# Design review: a minibinder against a Beggiatoa acetyltransferase

## The starting design and how it sat

The starting design was a 67-residue minibinder that lay along the N-terminal strand of its target, an acetyltransferase (N-acetylglutamate synthase) from Beggiatoa. The target sequence may represent one domain of that protein. All structures here were computed, and every effect on binding is a prediction rather than a measurement.

Target sequence: MAFISVAEPDDLSRIQRLLIDCHLPFEDLTPAHLQRFWVVKQGLTCIASIGLEEWGDIGLLRSLAVRFPHRNNDLASELVDMAELYAKDQKLKALYLLTTTAVAFFSKRHYQLITRENFPEVLKQTAEFHSLCPATAVCMWKPL

Starting binder: MIFVAVSGIGGKAQLIIKRKPNQEEAEETKAFVREYFERRGLPEIAERYAAAVQEAAENGEPLYVRD

Predicted starting complex, target first:
Amino acid sequence: MAFISVAEPDDLSRIQRLLIDCHLPFEDLTPAHLQRFWVVKQGLTCIASIGLEEWGDIGLLRSLAVRFPHRNNDLASELVDMAELYAKDQKLKALYLLTTTAVAFFSKRHYQLITRENFPEVLKQTAEFHSLCPATAVCMWKPL
Amino acid sequence: MIFVAVSGIGGKAQLIIKRKPNQEEAEETKAFVREYFERRGLPEIAERYAAAVQEAAENGEPLYVRD
Repeated sequence: MAFISVAEPDDLSRIQRLLIDCHLPFEDLTPAHLQRFWVVKQGLTCIASIGLEEWGDIGLLRSLAVRFPHRNNDLASELVDMAELYAKDQKLKALYLLTTTAVAFFSKRHYQLITRENFPEVLKQTAEFHSLCPATAVCMWKPL
Repeated sequence: MIFVAVSGIGGKAQLIIKRKPNQEEAEETKAFVREYFERRGLPEIAERYAAAVQEAAENGEPLYVRD
């Protein structure tokens, strides 16, 4: 069975290891980010994660990761569901993300493409947009 | 597989059970819920949510509990 829980402060290094092993940006994570991180753990190992940054009434999804070989267990979908539920509870108007590898996954979940020019200006200041994601990353969004 | 989510964001606790557990799933889930909330200094929530898991296994509800 899989259990989703909100990350604890002492999970920081475990989440960073997960992101490193999945070849994802990790250097900007702080304990404050972890209050809006959902994780799946197996013992002391973090096997899946998702993060959410709140920026006014919109959110930026980040750090969606699932360890191989757990990728066929619907963990990514359940993690996105949890982040969306939280975002709706907080009355956010929309979720945004950048991705190079998960366009088809998010498209099936009704996220739509958006140009980098039309990406919200407040989100262009994030480390994810400014420096961590490559220029080839696709911008997507979903109204809530 | 069953997905059970627990949250303590902003001091608000919640429990989400994605489907009716069988008794074996309920025992595993109660153990997880107790450990999660007891470690956070919330033993009363731990016992309330463990009881809700058992009720869900017996009666099919509740599947969402919020503090």

The binder's first strand paired with the target strand through backbone hydrogen bonds, from binder Val4 to target Ile4 and from binder Val6 to target Ile4 and Val6. On one side of this pairing, the binder's first helix covered target Met1, Phe3 and Ser5 with Glu25, Glu28, Thr29, Phe32 and Tyr36.

On the other side, binder Ala5 rested against target Ile4 and Met82, and binder Ile16 against target Met82 and Leu85. Ile9, in a binder loop, reached target Val6, Trp38 and Tyr86. Salt bridges joined binder Lys18, Arg39 and Arg66 to target Glu78, Glu8 and Asp89, respectively.

## Around the target's N-terminal strand

Trial 1 applied I2W/V4A/F32M/Y36M to the starting design and ranked lower. The variant could not be placed on the target with confidence, so its contacts are unknown. Binder Val4, Phe32 and Tyr36 had together covered target Phe3 and Ser5, while Ile2 had only grazed target Ala2. Shrinking the valine and removing both aromatic rings may have undermined that cover, but no edit was tested separately. The starting design remained the incumbent.

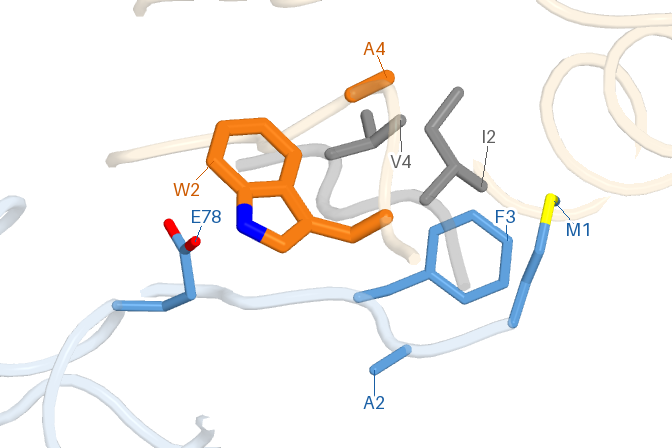
I2W and V4A, with the variant laid onto the earlier design's pose, showing old side chains in gray, new ones in orange and target Met1, Ala2, Phe3 and Glu78 in blue. In every panel, a dashed line is a polar contact in that particular model; the text follows the consensus of the predictions, so the two can differ.

Trial 2 made the single edit I2L, and predicted binding was stronger. In the loop just before the binder's first strand, isoleucine had made only marginal contact with target Ala2. Leucine lay against target Met1 and formed a backbone hydrogen bond with target Ala2. Because leucine branches one carbon farther from the backbone, it may have fitted the methionine better and let the strand pairing extend. I2L was carried forward.

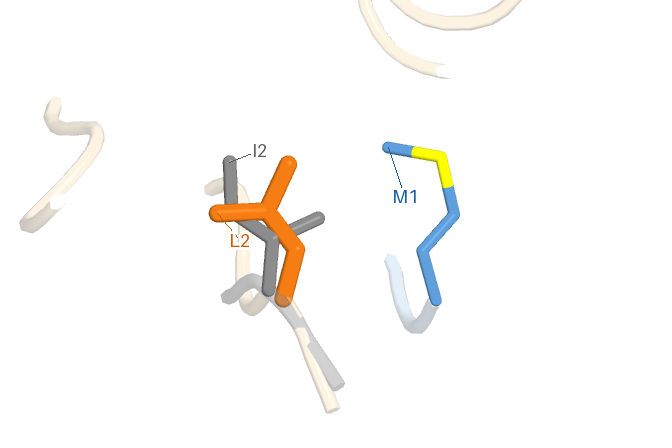
I2L beside target Met1.

Trial 3, M1Q/T29I, came out ahead in the prediction. Binder Gln1 touched target Met1, much as the methionine it replaced had done. In the helix, Thr29 had contacted target Phe3, whereas Ile29 reached both Phe3 and Met1, and binder Val4 also gained contact with target Met1. Exchanging a hydroxyl for a larger hydrocarbon group plausibly filled out this hydrophobic cluster, although the two edits' contributions cannot be separated. Both joined the incumbent.

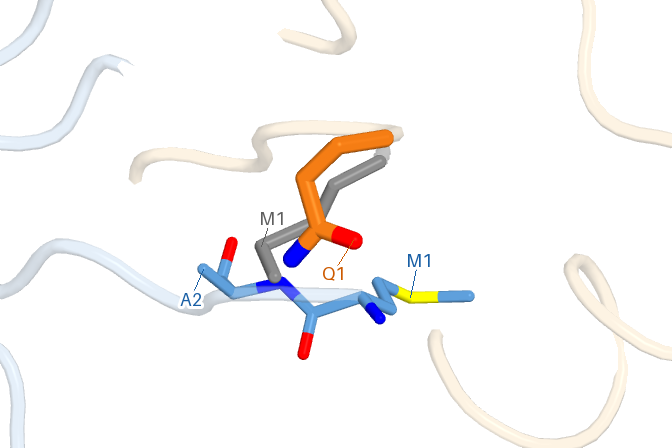
M1Q with target Met1 and Ala2.

In trial 4, A5E/L42D weakened the modelled interaction. On the binder's first strand, Glu5 kept the contact that alanine had made with target Met82. Loop position 42 had no lasting target contact as either residue. Elsewhere, binder Ile9 gained contact with target Trp38 and Tyr86, while binder Ile16 lost target Met82. A carboxylate may have been unwelcome against methionine, or losing Leu42 may have disturbed the binder's own fold. Neither edit was kept.

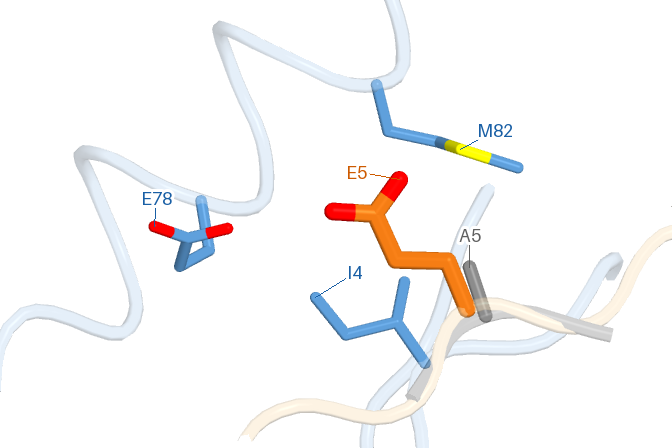
A5E with target Ile4, Glu78 and Met82.

Trial 5 tested L2Y, which ranked far lower than the incumbent. The leucine's packing against target Met1 and its backbone hydrogen bond to target Ala2 both disappeared, leaving the tyrosine just brushing Ala2. A large, rigid ring probably could not fit here while the backbones stayed paired. Leu2 was retained.

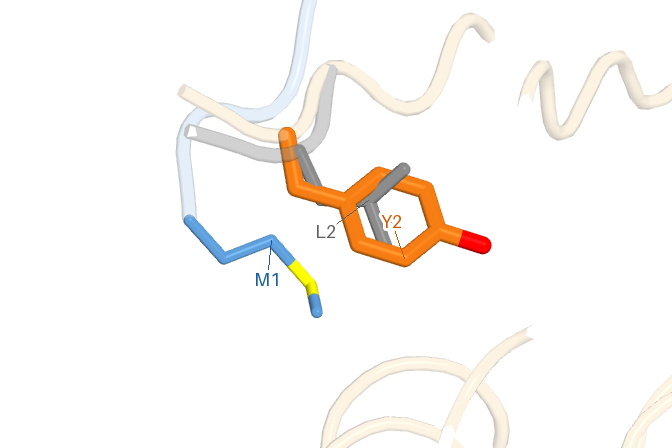
L2Y beside target Met1.

## The paired strand and its acidic flanks

Trial 6 introduced K18E, and predicted binding was much weaker. In the incumbent, this binder loop lysine formed salt bridges with Glu78 and Asp81 on a target helix. Glutamate lost both and put a negative charge close to Glu78. Since this was the only edit, replacing attraction with repulsion at that acidic patch is the likely explanation. Lys18 stayed.

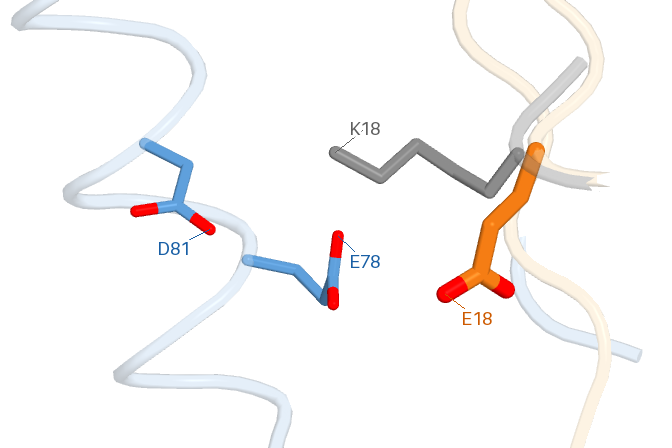
K18E with target Glu78 and Asp81.

Trial 7, V4E, was predicted to be strongly deleterious. Binder Val4 had sat at the center of the strand pairing, with its side chain against target Met1 and Phe3 and its backbone hydrogen-bonded to target Ala2 and Ile4. No reliable arrangement of the complex emerged with glutamate. Burying a charge among nonpolar side chains is costly, and glutamate favors strands less than valine does, so both packing and pairing may have suffered. The edit was dropped.

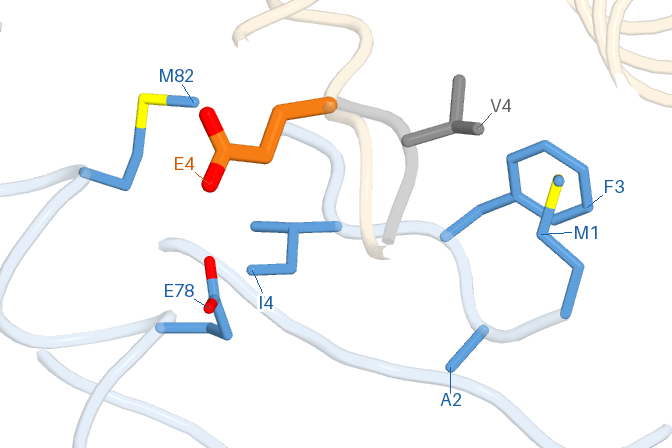
V4E with target Met1, Ala2, Phe3, Ile4, Glu78 and Met82.

With F3H/Y64E, trial 8 came out far behind in the prediction. Binder His3 kept the phenylalanine's contacts with target Ala2, Asp74, Leu75 and Glu78, and added a hydrogen bond to the backbone of target Asn73. On the binder's third strand, Glu64 lost the tyrosine's faint contact with target Asp89. Binder Ile9 gained target Trp38 and Tyr86, binder Lys18 added packing against target Glu78, and binder Ile16 lost target Met82.

These contacts do not readily explain so large a drop. The smaller, more polar histidine may have covered target Leu75 less well, or Glu64 may have been repelled by target Asp89. The incumbent was unchanged.

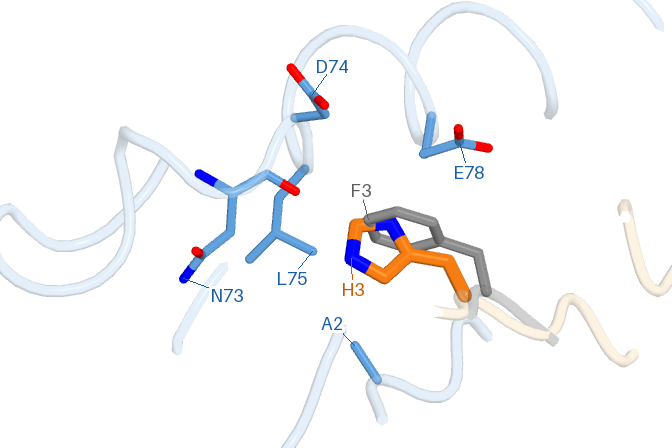
F3H among target Ala2, Asn73, Asp74, Leu75 and Glu78.

Trial 9 made the edit R39E, and the modelled interaction got weaker. Arg39, on the binder's first helix, had formed a salt bridge with target Glu8, whereas glutamate found no stable partner on the target. Loss of that pair probably accounted for the penalty, which was smaller than for the charge reversal at binder position 18. Arg39 was kept.

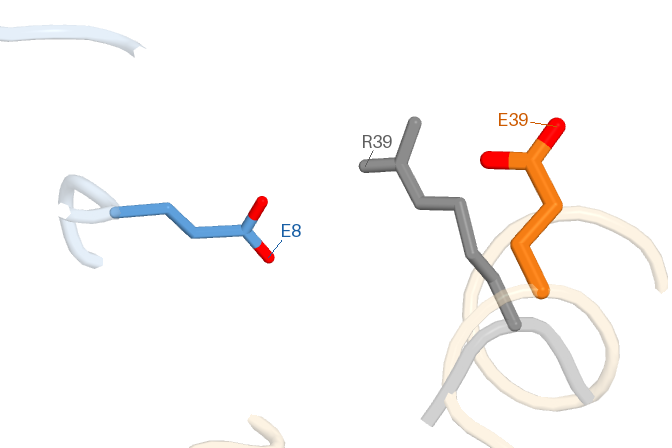
R39E with target Glu8.

## The cluster around target Met1 and Phe3

Trial 10, the reversion L2I, ranked lower. This time binder Ile2 preserved both the contact with target Met1 and the backbone hydrogen bond to target Ala2. The losses were nearby, as binder Val4 parted from target Met1 and binder Glu28 from target Phe3. Leucine had now outranked isoleucine in two backgrounds, which suggests that its shape suited the surrounding cluster and that the hydrogen bond was not the whole explanation. Leu2 remained.

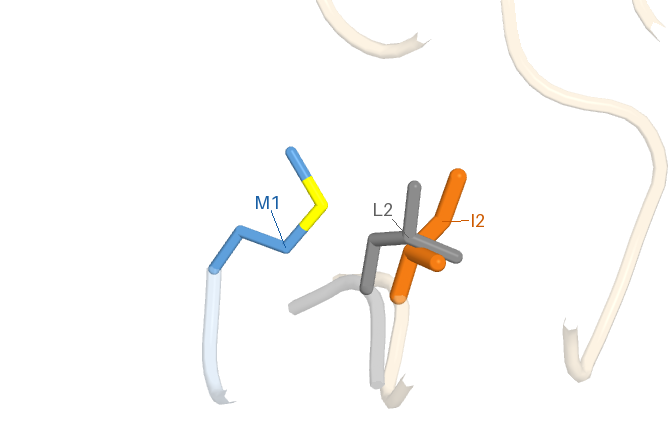
L2I beside target Met1.

In trial 11, I29M made predicted binding much weaker. Methionine still reached target Met1 and Phe3 from the binder helix, but again binder Val4 lost target Met1 and binder Glu28 lost target Phe3. Compact, branched isoleucine may have supported the cluster better than a flexible chain did, though the contacts alone do not explain the size of the penalty. The incumbent kept Ile29.

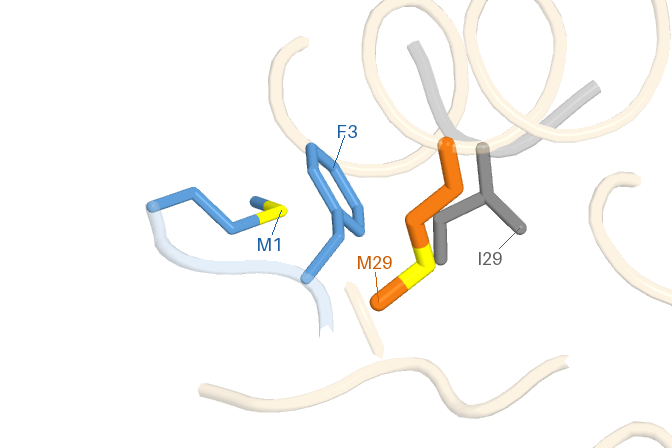
I29M with target Met1 and Phe3.

Trial 12 combined V4W/F32V and came out far behind in the prediction. Binder Val4 and Phe32 had both contacted target Phe3, one from the strand and one from the helix, and the variant yielded no trustworthy pose. Tryptophan may have crowded the strand pairing, while valine at position 32 may have been too short to cover the target ring. Either could have been responsible, and both were discarded.

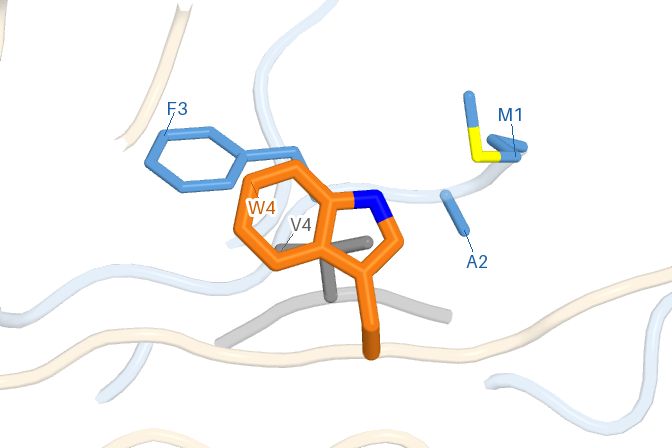
V4W with target Met1, Ala2 and Phe3.

## The binder's loops and second strand

Trial 13, Q1M/V6E/Q14F/K18Q, ranked far lower. Its placement was too uncertain for new contacts to be read. In the incumbent, binder Gln1 had touched target Met1, Val6 had paired with the backbone of target Ile4, Gln14 had skimmed target Met82, and Lys18 had bridged to target Glu78 and Asp81. Removing the lysine's charge and putting glutamate into the paired strand are both plausible causes, but neither was isolated. None of the edits was carried forward.

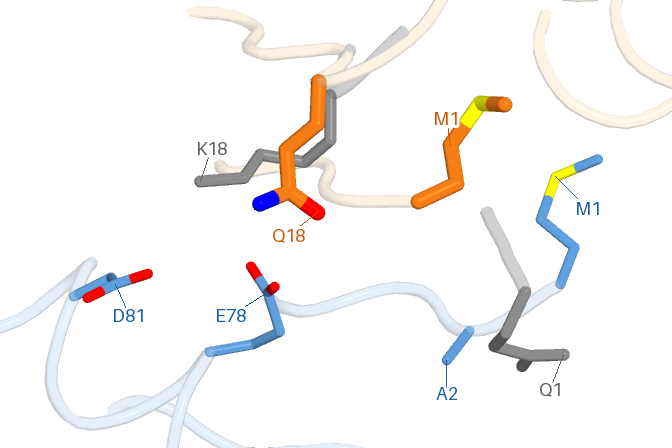
Q1M and K18Q, with the variant laid onto the earlier design's pose, near target Met1, Ala2, Glu78 and Asp81.

Trial 14 introduced G8D/G10D/Q14L/E35D, a set predicted to be beneficial. Neither binder loop glycine had made a persistent target contact. Asp10 now formed a salt bridge with target Arg36, and Asp8 lightly touched target Val6. On the second strand, Leu14 grazed target Leu85 as well as Met82, while helix position 35 still had no regular target contact. Binder Val6 gained target Ser5, binder Ile9 gained target Trp38 and Tyr86, and binder Ile16 lost its packing against target Met82.

The new salt bridge is an appealing explanation, especially since the same shifts at Ile9 and Ile16 had appeared in trials 4 and 8, which ranked lower. Still, the gain can only be assigned to the whole set. All four edits entered the incumbent.

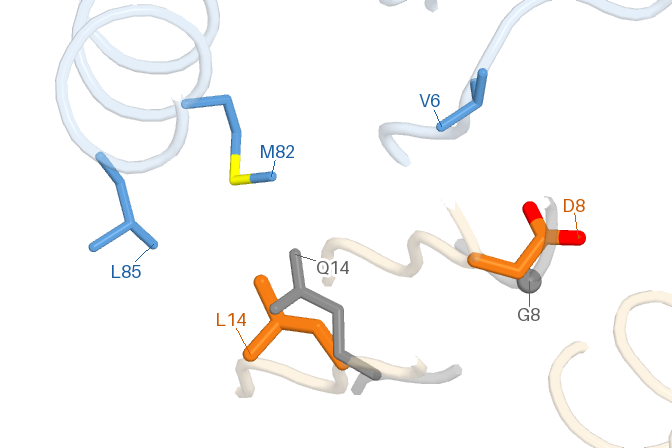
Q14L and G8D with target Val6, Met82 and Leu85.

Trial 15 tested A5G/I9S/I29M/F32I, and the modelled interaction became much weaker. No dependable pose was obtained. Binder Ala5 had contacted target Ile4 and Met82, Ile9 had lain against target Val6, Arg36, Trp38 and Tyr86, and Ile29 and Phe32 had shared target Phe3. The edits thus altered packing residues on both sides of the strand pairing. I29M had already ranked far lower alone, but its share here is unknown. The incumbent stood.

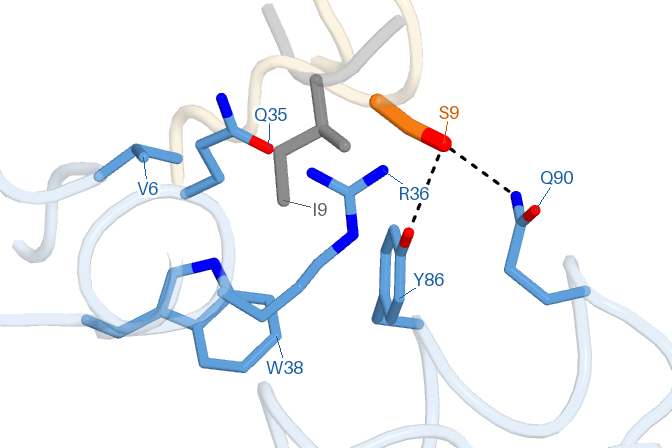
I9S with target Val6, Gln35, Arg36, Trp38, Tyr86 and Gln90.

Trial 16, I9S/I16A, was predicted to be strongly deleterious. Binder Ser9 made only glancing contact with target Gln35 and Arg36, giving up the isoleucine's contacts with target Val6, Trp38 and Tyr86. Binder Ala16 lost the light touch that Ile16 had on target Met82 and Leu85. A small polar side chain is poorly suited to covering an aromatic patch, so I9S is the likelier cause, although I16A could also have loosened the binder's core. Neither edit was kept.

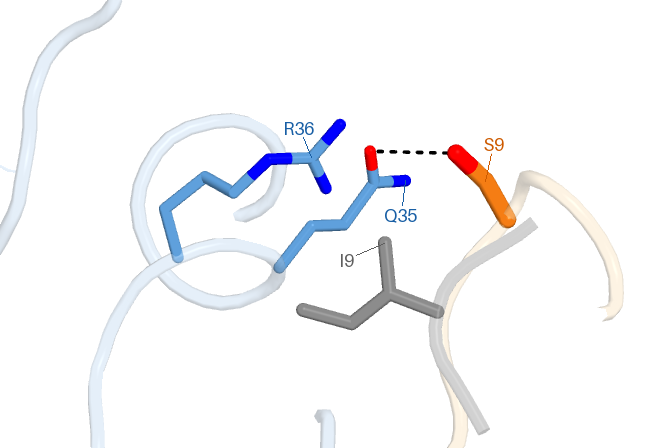
I9S, with the old binder laid onto the new pose, near target Gln35 and Arg36.

## The interface as a whole

The best design was the one from trial 14, carrying M1Q/I2L/G8D/G10D/Q14L/T29I/E35D. It ranked far higher than the starting design, and its interface was predicted with confidence.

Final binder: QLFVAVSDIDGKALLIIKRKPNQEEAEEIKAFVRDYFERRGLPEIAERYAAAVQEAAENGEPLYVRD

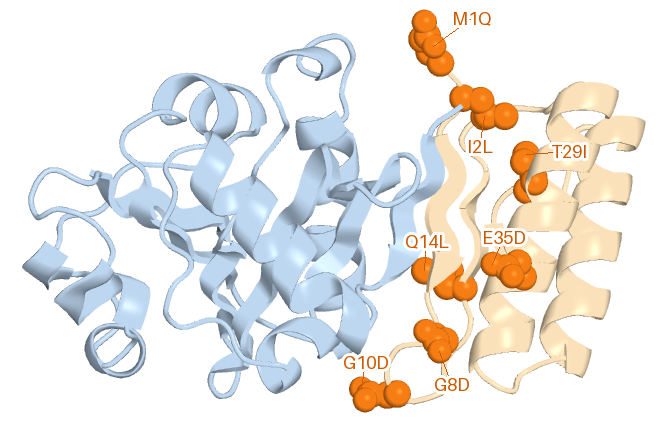
The whole final complex, with the target in pale blue, the binder in pale orange and side chains that differ from the start as orange spheres.

The predictions favor a binder strand that pairs with the backbone of target Ala2 and Ile4, backed by closely fitted nonpolar side chains around target Met1 and Phe3. Single edits support leucine at binder position 2, valine at 4 and isoleucine at 29. Shape appears to matter here, since even the conservative edits L2I and I29M ranked lower.

Evidence for the other packing positions comes only from combined edits. It favors keeping binder Phe3 against target Leu75, Ala5 against target Ile4 and Met82, Val6 in the paired strand, Ile9 on target Trp38 and Tyr86, and the aromatic Phe32 and Tyr36 over target Phe3 and Ser5.

Around this core, the predictions favor complementary charges, most clearly a positive residue at binder position 18 facing target Glu78, and then one at 39 facing target Glu8. Binder Asp10 with target Arg36 and binder Arg66 with target Asp89 fit the pattern, though neither pair was tested alone. The changes to avoid are acidic residues at binder positions 4, 18 and 39, bulky rings at 2 and probably 4, methionine at 29, and probably a small polar residue at 9.